# Nanobody mutations across the interface with a DUF6626 family protein

The target is a DUF6626 family protein from Sphingomonadaceae, and the binder is a nanobody.

Target sequence: MIVDDIYTFFRAVGATSSHAQFSVQHMGHSRRYYDYLRCSRAQPNVRAVLRLALTLLDMALDSDLTPDQNRRASGLGKRAFAYVIRRCRPNHPSKR

Starting nanobody sequence: EVQLVESGGGLVQAGGSLRLSCVASGIITDSNVLAWYRQPPGNERDWVATIYKGFELYADSVKGRFTVSRDNAKNTLYLQMNSLEPEDTATYYCWDWFKLIWGQGTLVTVSS

Co-folded model of the target and the binder:
Amino acid sequence: MIVDDIYTFFRAVGATSSHAQFSVQHMGHSRRYYDYLRCSRAQPNVRAVLRLALTLLDMALDSDLTPDQNRRASGLGKRAFAYVIRRCRPNHPSKR
Amino acid sequence: EVQLVESGGGLVQAGGSLRLSCVASGIITDSNVLAWYRQPPGNERDWVATIYKGFELYADSVKGRFTVSRDNAKNTLYLQMNSLEPEDTATYYCWDWFKLIWGQGTLVTVSS
Repeated sequence: MIVDDIYTFFRAVGATSSHAQFSVQHMGHSRRYYDYLRCSRAQPNVRAVLRLALTLLDMALDSDLTPDQNRRASGLGKRAFAYVIRRCRPNHPSKR
Repeated sequence: EVQLVESGGGLVQAGGSLRLSCVASGIITDSNVLAWYRQPPGNERDWVATIYKGFELYADSVKGRFTVSRDNAKNTLYLQMNSLEPEDTATYYCWDWFKLIWGQGTLVTVSS
């Protein structure tokens, strides 16, 4: 769900051109990862979503986007961060 | 090796204020994703706030009462806590999302 909204936004602003590019460049996974998530309904990897969140927040500070695009990037980035927080259990953060 | 050290905790009356500090032994920049968590007695750690560049994110339970900030020149993360309630009683920890390290914690006790 959240990853689909992020993909749609990246297409709209020219940050990605394909599912494969999105998977490799923005999620840090194999070329078919986004297709896998869509077909399997698996929950996305927390590290991949954190990477998307930070990319979105960085875009929201970018002077090359319109004010509407900046608000959208900020909103999506905050939603992605909320996903990370809900999935990352506080007592056992990953080692290292 | 990087360490995080929290301070500023103590006993405070409901309605009071405290300012927590978290000093990093390494350099803090705008690229760090830094957070405060808290662990109420006998409970799991709960997220409180995160700061990344110009963005501040807050748990609903603390919005409008707590403010996260940082001073990169001092390698320090802050949490300003106002209008404290007994439910805010917890050990407060700072957290670095990329280095995946915790501080040792500072205890805040809010009495009614």

Every structure and every binding outcome below is computed, not measured, and any of them may be mistaken. Numbering runs sequentially along each chain.

## CDR2 and CDR1 over the target's helices

With Lys53→Arg and Leu57→Met, both in CDR2, the association of the nanobody with the target is predicted to improve on the starting design. Lys53 forms a salt bridge with the target's Asp58 and lies against its Leu61. Arg53 keeps both contacts and adds a salt bridge with Asp62. At position 57, Leu touches the target's Phe81, while Met reaches Lys78 as well. The extra charge pairing may help, though the two mutations are not separated. Both are carried forward.

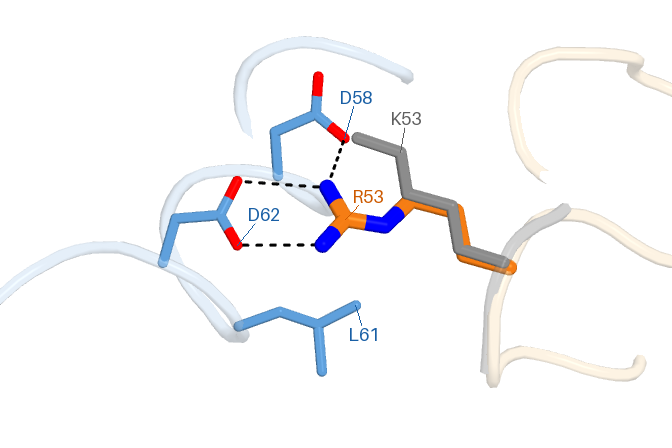
Close-up of Lys53→Arg, with the old side chain in gray, the new one in orange and the target's Asp58, Leu61 and Asp62 in blue. Only one of the repeated predictions is pictured each time, with dashes for its possible hydrogen bonds; a bond that most other predictions lack is treated as absent in the text.

Against the target, the Arg53→Ile, Gly54→Leu form is predicted to perform worse than the best design so far. Ile53 still meets the target's Leu61 but loses the salt bridges with Asp58 and Asp62. Next to it, Gly54 makes only marginal contact with Leu61, whereas Leu54 rests on both Ala60 and Leu61. Other contacts shift too: binder Glu44 gains a salt bridge with the target's Arg89, while Val33 and Tyr52 lose contact with the target's Leu54. A plausible reason for the decline is that an uncharged side chain cannot pair with the two acids. Neither mutation is kept.

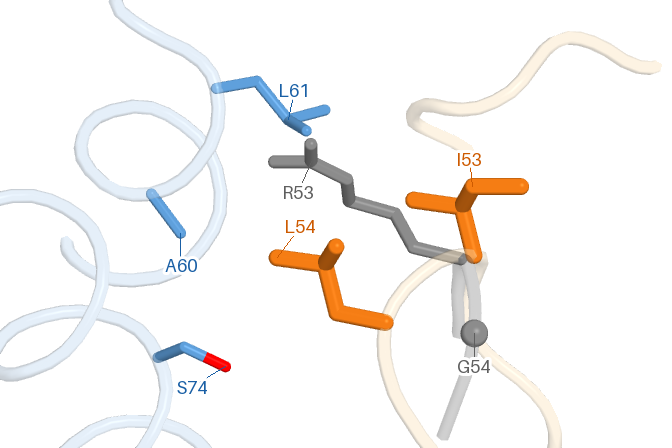
Close-up of Arg53→Ile and Gly54→Leu, with the old binder laid onto the new pose and the target's Ala60, Leu61 and Ser74 shown.

The next mutant combines Val33→Leu in CDR1 with Arg53→Tyr in CDR2, and its predicted grip on the target is far looser than before. In the best design so far, Val33 sits against the target's Leu54 and Phe81, and Arg53 bridges to Asp58 and Asp62. The model does not place either replacement reliably, so the contacts cannot explain the result. Tyr does lack the positive charge of Arg, which may matter beside two acids. Both mutations are dropped.

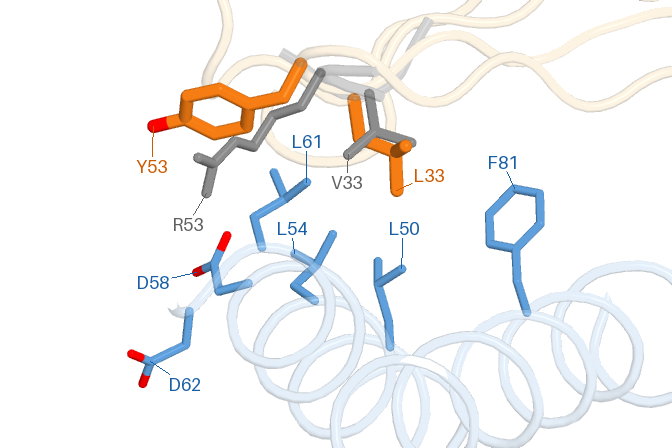
Close-up of Val33→Leu and Arg53→Tyr, with the target's Leu50, Leu54, Asp58, Leu61, Asp62 and Phe81.

The interaction made by the Tyr52→Thr, Phe55→Thr mutant is predicted to lose a great deal of strength against the best design so far. Tyr52 lies in CDR2 against the target's Leu54, Leu57 and Asp58, with a hydrogen bond to Asp58. Phe55, in the same loop, covers Leu57, Leu61 and Ser74. No trustworthy placement is available for either Thr. The likely problem is the loss of two aromatic rings from a largely greasy surface, since Thr is much smaller. The best design so far stands.

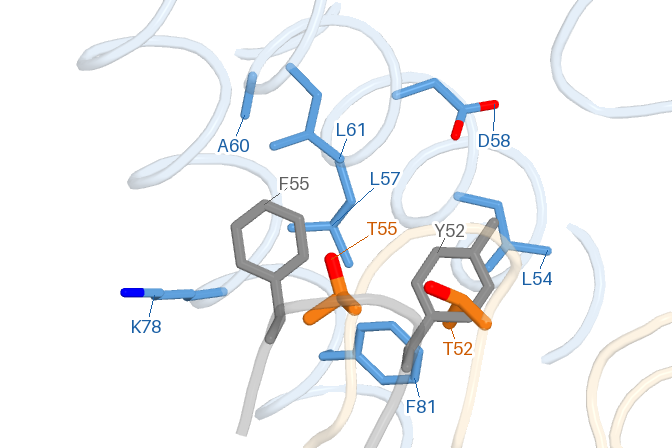
Close-up of Phe55→Thr and Tyr52→Thr, with the target's Leu54, Leu57, Asp58, Ala60, Leu61, Lys78 and Phe81.

For Thr50→Ala with Tyr52→Phe, the predicted change in binding is a large decrease. Ala50 still touches the target's Phe81, as Thr50 does. Phe52 keeps the contacts with Leu54, Leu57 and Asp58, but without a hydroxyl it cannot make the hydrogen bond to Asp58. In CDR3, Trp95 loses contact with the target's Pro90 and Trp97 loses contact with Phe81. The missing hydrogen bond may be part of the cause, but the CDR3 changes and the second mutation leave this uncertain. Neither mutation is adopted.

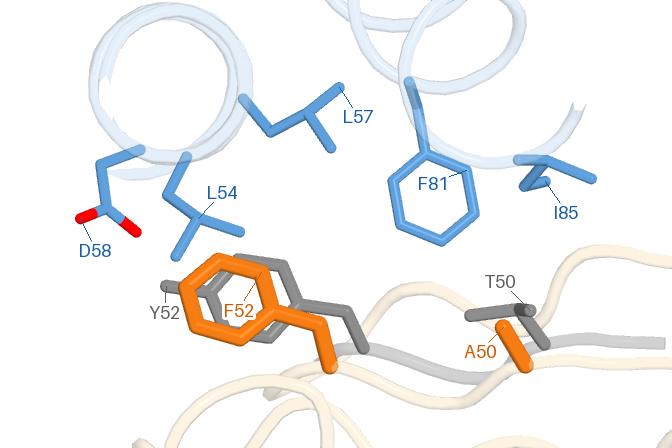
Close-up of Tyr52→Phe and Thr50→Ala, with the target's Leu54, Leu57, Asp58, Phe81 and Ile85.

## CDR3 positions 98 and 100, with CDR2 position 53

Binding to the target under Arg53→Ala and Phe98→Leu is predicted to be impaired. Ala53 has no lasting contact with the target, so the salt bridges with Asp58 and Asp62 and the contact with Leu61 all go. In CDR3, Phe98 rests on the target's Leu50 and Leu54, while Leu98 makes only slight contact there and with Arg47. Phe55 gains a contact with Ala60. The loss of charge and bulk at position 53 is a reasonable suspect, although the pair does not isolate it. Both mutations are set aside.

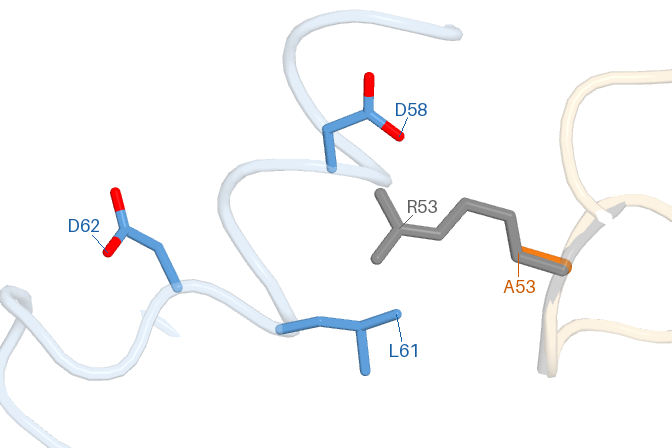
Close-up of Arg53→Ala, with the target's Asp58, Leu61 and Asp62.

With Phe98→Leu and Leu100→Glu, both in CDR3, the association of the nanobody with the target is predicted to improve. Leu98 keeps the contact with the target's Leu54 but gives up the one with Leu50. Leu100 has no settled contact in the best design so far, whereas Glu100 forms a salt bridge with the target's Arg47. Opposite charges meeting there could account for the gain, though the share of each mutation is unknown. Both are carried forward.

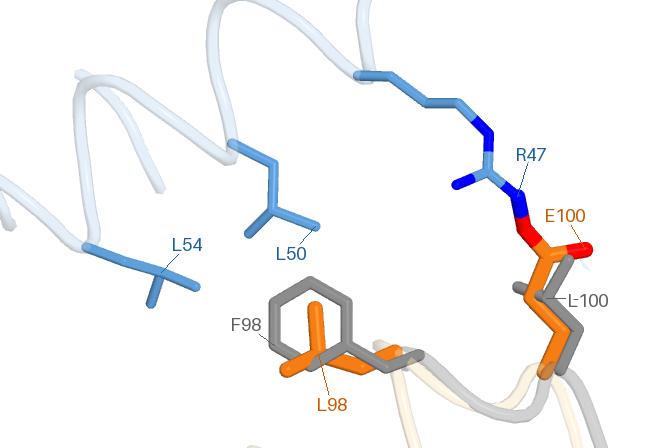
Close-up of Phe98→Leu and Leu100→Glu, with the target's Arg47, Leu50 and Leu54.

## CDR1 and the CDR2 tip

Against the target, the Val33→Ala, Gly54→Lys form is predicted to perform better than the best design so far. Ala33, in CDR1, still meets the target's Leu54 but no longer reaches Phe81. At the CDR2 tip, Lys54 lies along Leu61, where Gly54 offers almost nothing. The gain comes despite two losses: Arg53 no longer bridges to Asp62, and Phe55 no longer touches Ser74. The longer side chain at position 54 may add useful contact, but the mutations are not tested apart. Both join the best design.

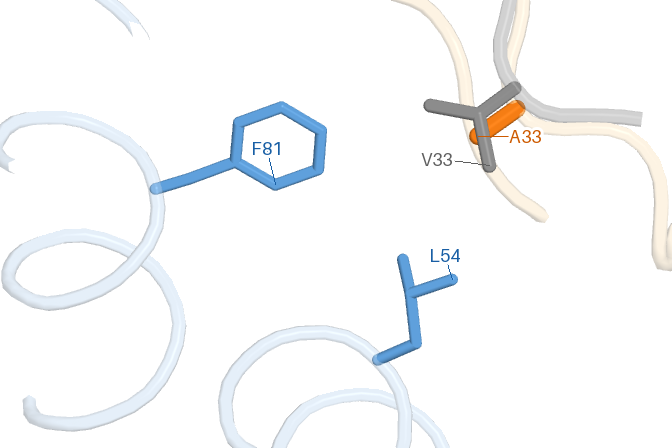
Close-up of Val33→Ala, with the target's Leu54 and Phe81.

Another mutant carries Arg53→Met and Phe55→Tyr in CDR2, and its predicted grip on the target is far looser than before. Met53 keeps the contact with the target's Leu61 but not the salt bridge with Asp58. Tyr55 holds on to Leu57 and Leu61 and also touches Lys78. Since greasy contact survives at both positions, the lost charge pairing is a likely contributor. The added hydroxyl at position 55 cannot be ruled out. The best design so far is unchanged.

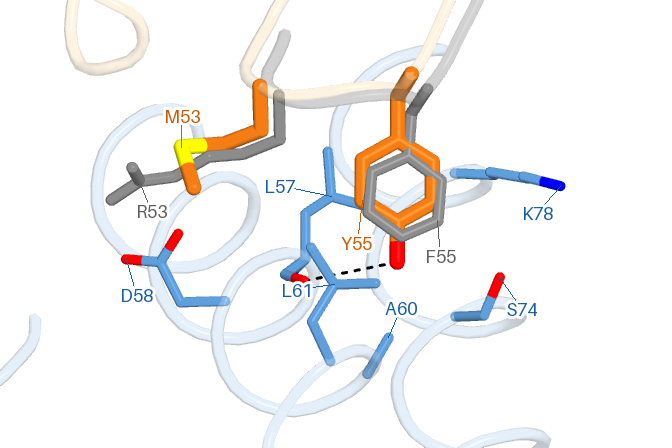
Close-up of Phe55→Tyr and Arg53→Met, with the target's Leu57, Asp58, Ala60, Leu61, Ser74 and Lys78.

The interaction made by the Thr29→Ser, Glu56→Thr mutant is predicted to keep roughly the strength of the best design so far. Position 29 is in CDR1 and position 56 in CDR2. Neither side chain has a stable contact with the target before or after the change, even though Glu56 gives up a negative charge. Side chains that do not engage the target probably have little direct influence on binding. The mutations are not carried forward.

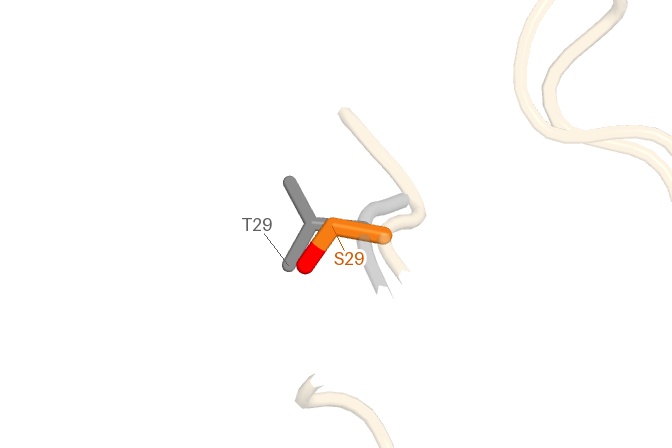
Close-up of Thr29→Ser, where no target residue is close enough to be drawn.

## CDR2 position 52 and its neighbors

For Tyr52→Arg with Leu98→Glu, the predicted change in binding is a large decrease. Arg52 forms a salt bridge with the target's Asp58, and its side chain hydrogen-bonds to the backbone of Leu54. It still touches Leu54 but loses Leu57. In CDR3, Glu98 has only weak contact with Arg47 and Leu54, while binder Arg53 regains its salt bridge with Asp62. New charge pairing evidently does not rescue the mutant in the prediction, perhaps because both mutations replace greasy or aromatic surface with charge. Neither is kept.

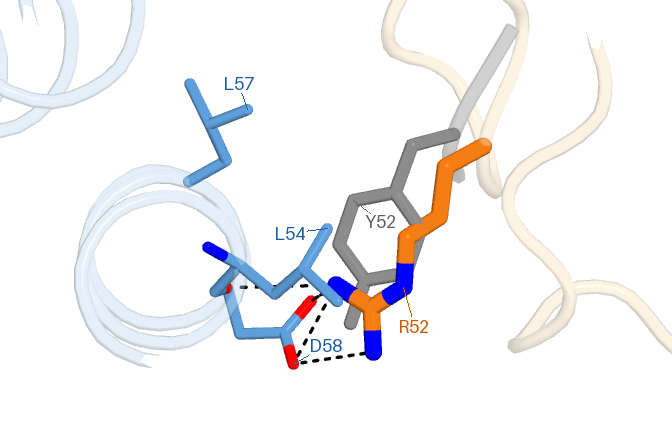
Close-up of Tyr52→Arg, with the target's Leu54, Leu57 and Asp58.

Binding to the target under Tyr52→Leu and Lys54→Arg is predicted to be severely impaired. Leu52 sits against the target's Leu54, Leu57 and Phe81, but both the contact and the hydrogen bond with Asp58 disappear. Arg54 keeps the contact with Leu61 that Lys54 makes. Nearby, Arg53 leaves Leu61 and settles against Leu54 and Asp58. Leu is greasy enough for the helices but cannot form a side-chain hydrogen bond, which may explain much of the loss. The best design so far stays in place.

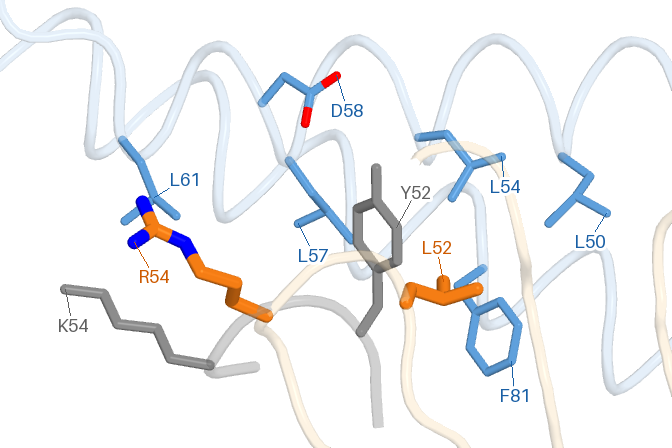
Close-up of Tyr52→Leu and Lys54→Arg, with the target's Leu50, Leu54, Leu57, Asp58, Leu61 and Phe81.

With Tyr52→Gly and Lys54→Leu, the association of the nanobody with the target is predicted to deteriorate badly. Gly52 has no side chain to replace Tyr52's contacts, and the interaction with the target disappears at that position. Leu54 of the binder touches Asp58 and Leu61 of the target. Around them, Trp47 gains contact with Phe81, and Phe55 moves onto the target's Leu54, while Arg53 and Phe55 both lose Leu61. The empty space left by Tyr52 is the simplest explanation, though not an isolated one. Both mutations are rejected.

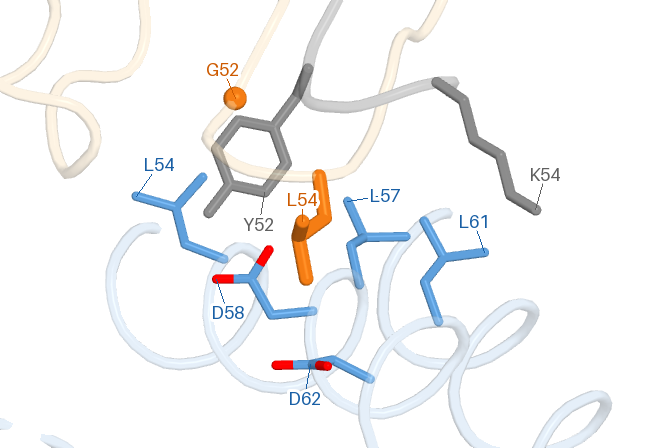
Close-up of Tyr52→Gly and Lys54→Leu, with the target's Leu54, Leu57, Asp58, Leu61 and Asp62.

## CDR2 position 57, CDR3 position 100 and CDR1 position 28

Against the target, the Met57→Trp, Glu100→Gln form is predicted to perform about on a par with the best design so far. Met57 touches only Phe81, whereas Trp57 spreads over the target's Leu57, Lys78, Phe81 and Ile85. Gln100 exchanges the salt bridge with Arg47 for a hydrogen bond. Ala33 also gains contact with Phe81, and Arg53 bridges to Asp62. These added contacts bring no clear predicted benefit; gains and losses may offset each other. The mutations are not adopted.

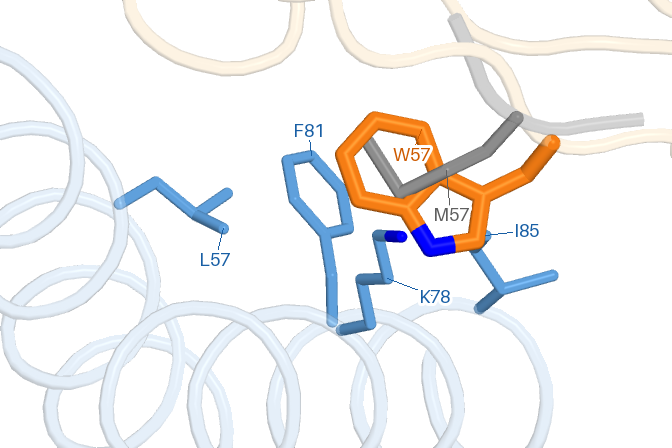
Close-up of Met57→Trp, with the target's Leu57, Lys78, Phe81 and Ile85.

The following mutant pairs Ile28→Leu in CDR1 with Glu100→Arg in CDR3, and its predicted grip on the target is about as tight as before. Position 28 has no firm contact with the target in either form. Arg100 places a positive charge close to the target's own positive Arg47, yet rests against it. The contacts do not explain why replacing a salt bridge with like charges costs so little. The result suggests that the Glu100 salt bridge is not essential. The best design so far remains.

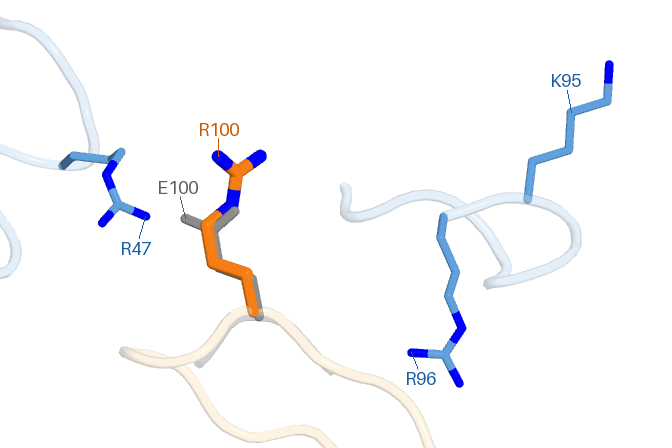
Close-up of Glu100→Arg, with the target's Arg47, Lys95 and Arg96.

## Aromatic positions 52, 55 and 97

The interaction made by the Phe55→Tyr, Trp97→Lys mutant is predicted to lose much of its strength against the best design so far. Trp97, in CDR3, covers the target's Leu50, Phe81, Val84, Ile85 and Cys88, and Phe55 covers Leu57 and Leu61. The new side chains have no dependable placement. Lys cannot supply the broad aromatic surface of Trp, which probably matters at such a greasy site. The effect of Tyr55 remains unresolved. Neither mutation is retained.

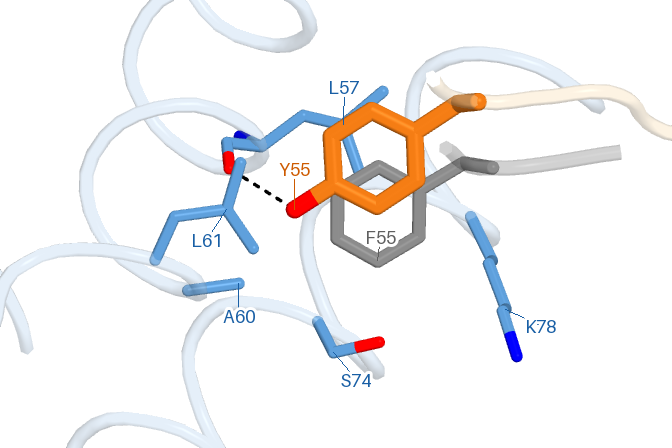
Close-up of Phe55→Tyr, with the target's Leu57, Ala60, Leu61, Ser74 and Lys78.

For Tyr52→Trp with Phe55→Tyr, the predicted change in binding is a large decrease. Trp52 still lies against the target's Leu54 and Leu57 but loses both the contact and the hydrogen bond with Asp58. Tyr55 keeps Leu57 and Leu61, and its side chain gains a hydrogen bond to the backbone of Leu57. An aromatic ring at position 52 therefore seems insufficient without the link to Asp58, though Tyr55 may also contribute to the loss. The best design so far is kept.

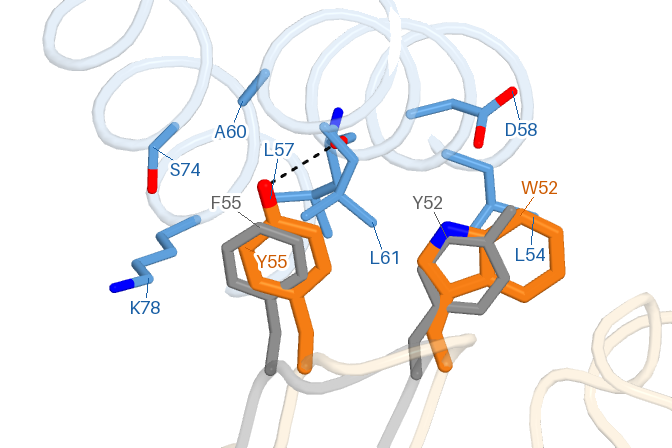
Close-up of Phe55→Tyr and Tyr52→Trp, with the target's Leu54, Leu57, Asp58, Ala60, Leu61, Ser74 and Lys78.

## The overall best design

The overall best design is the one that carries Val33→Ala, Lys53→Arg, Gly54→Lys, Leu57→Met, Phe98→Leu and Leu100→Glu. It is predicted to bind far better than the starting nanobody, and the model is confident in its interface.

Final nanobody sequence: EVQLVESGGGLVQAGGSLRLSCVASGIITDSNALAWYRQPPGNERDWVATIYRKFEMYADSVKGRFTVSRDNAKNTLYLQMNSLEPEDTATYYCWDWLKEIWGQGTLVTVSS

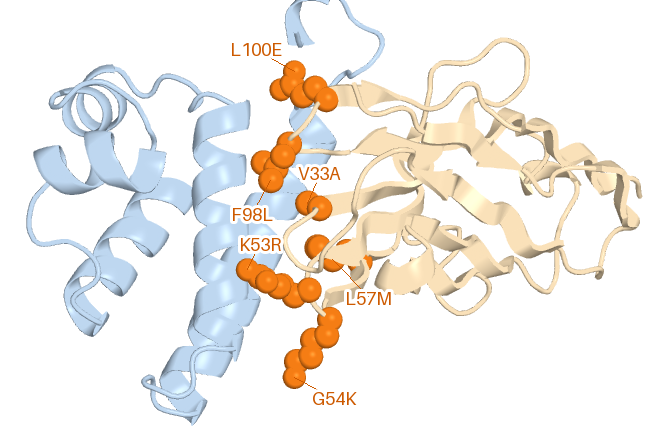
The whole final complex, with the target in pale blue, the binder in pale orange and the side chains that differ from the start as orange spheres.

## What this target wants from a binder

The predictions favor a CDR2 that combines aromatic surface with well-placed polar groups. Tyr52 is the clearest case. Every mutant that replaces it is predicted to be far worse, whether the newcomer is small, greasy, charged or another aromatic. Tyr offers both a ring for the target's Leu54 and Leu57 and a hydrogen bond to Asp58. Each replacement came with a second mutation, so the size of its own effect is uncertain.

At position 53, a positive side chain facing Asp58 is favored. Arg is present in the best design, while mutants with Ile, Ala, Tyr or Met there are all predicted to be worse. The additional bridge to Asp62 comes and goes and appears less important.

Phe55 and Trp97 provide greasy, aromatic cover, and the predictions favor leaving both alone. Mutants with Thr or Tyr at position 55 do badly, but always alongside another mutation at a contact position. Lys at position 97 is tested only once, together with Tyr55.

Other positions look more forgiving. Ala33 and Lys54 arrive together in a better design, so neither can claim the gain. Met57 also arrives with a partner, and the larger Trp offers no clear advantage. Leu98 suits the surface near the target's Leu54, while Glu there appears in a much weaker mutant. Glu100 can pair with the target's Arg47, but Gln and Arg are predicted to do about as well in their mutants. Positions 28, 29 and 56 make no steady contact and offer little obvious leverage.

The main things to avoid are losing the positive charge at position 53, giving up the combined ring and hydrogen bond at position 52, and stripping aromatic surface from the center of the interface. More contacts alone are not a reliable guide: several mutants gain new ones and are still predicted to bind no better, or much worse.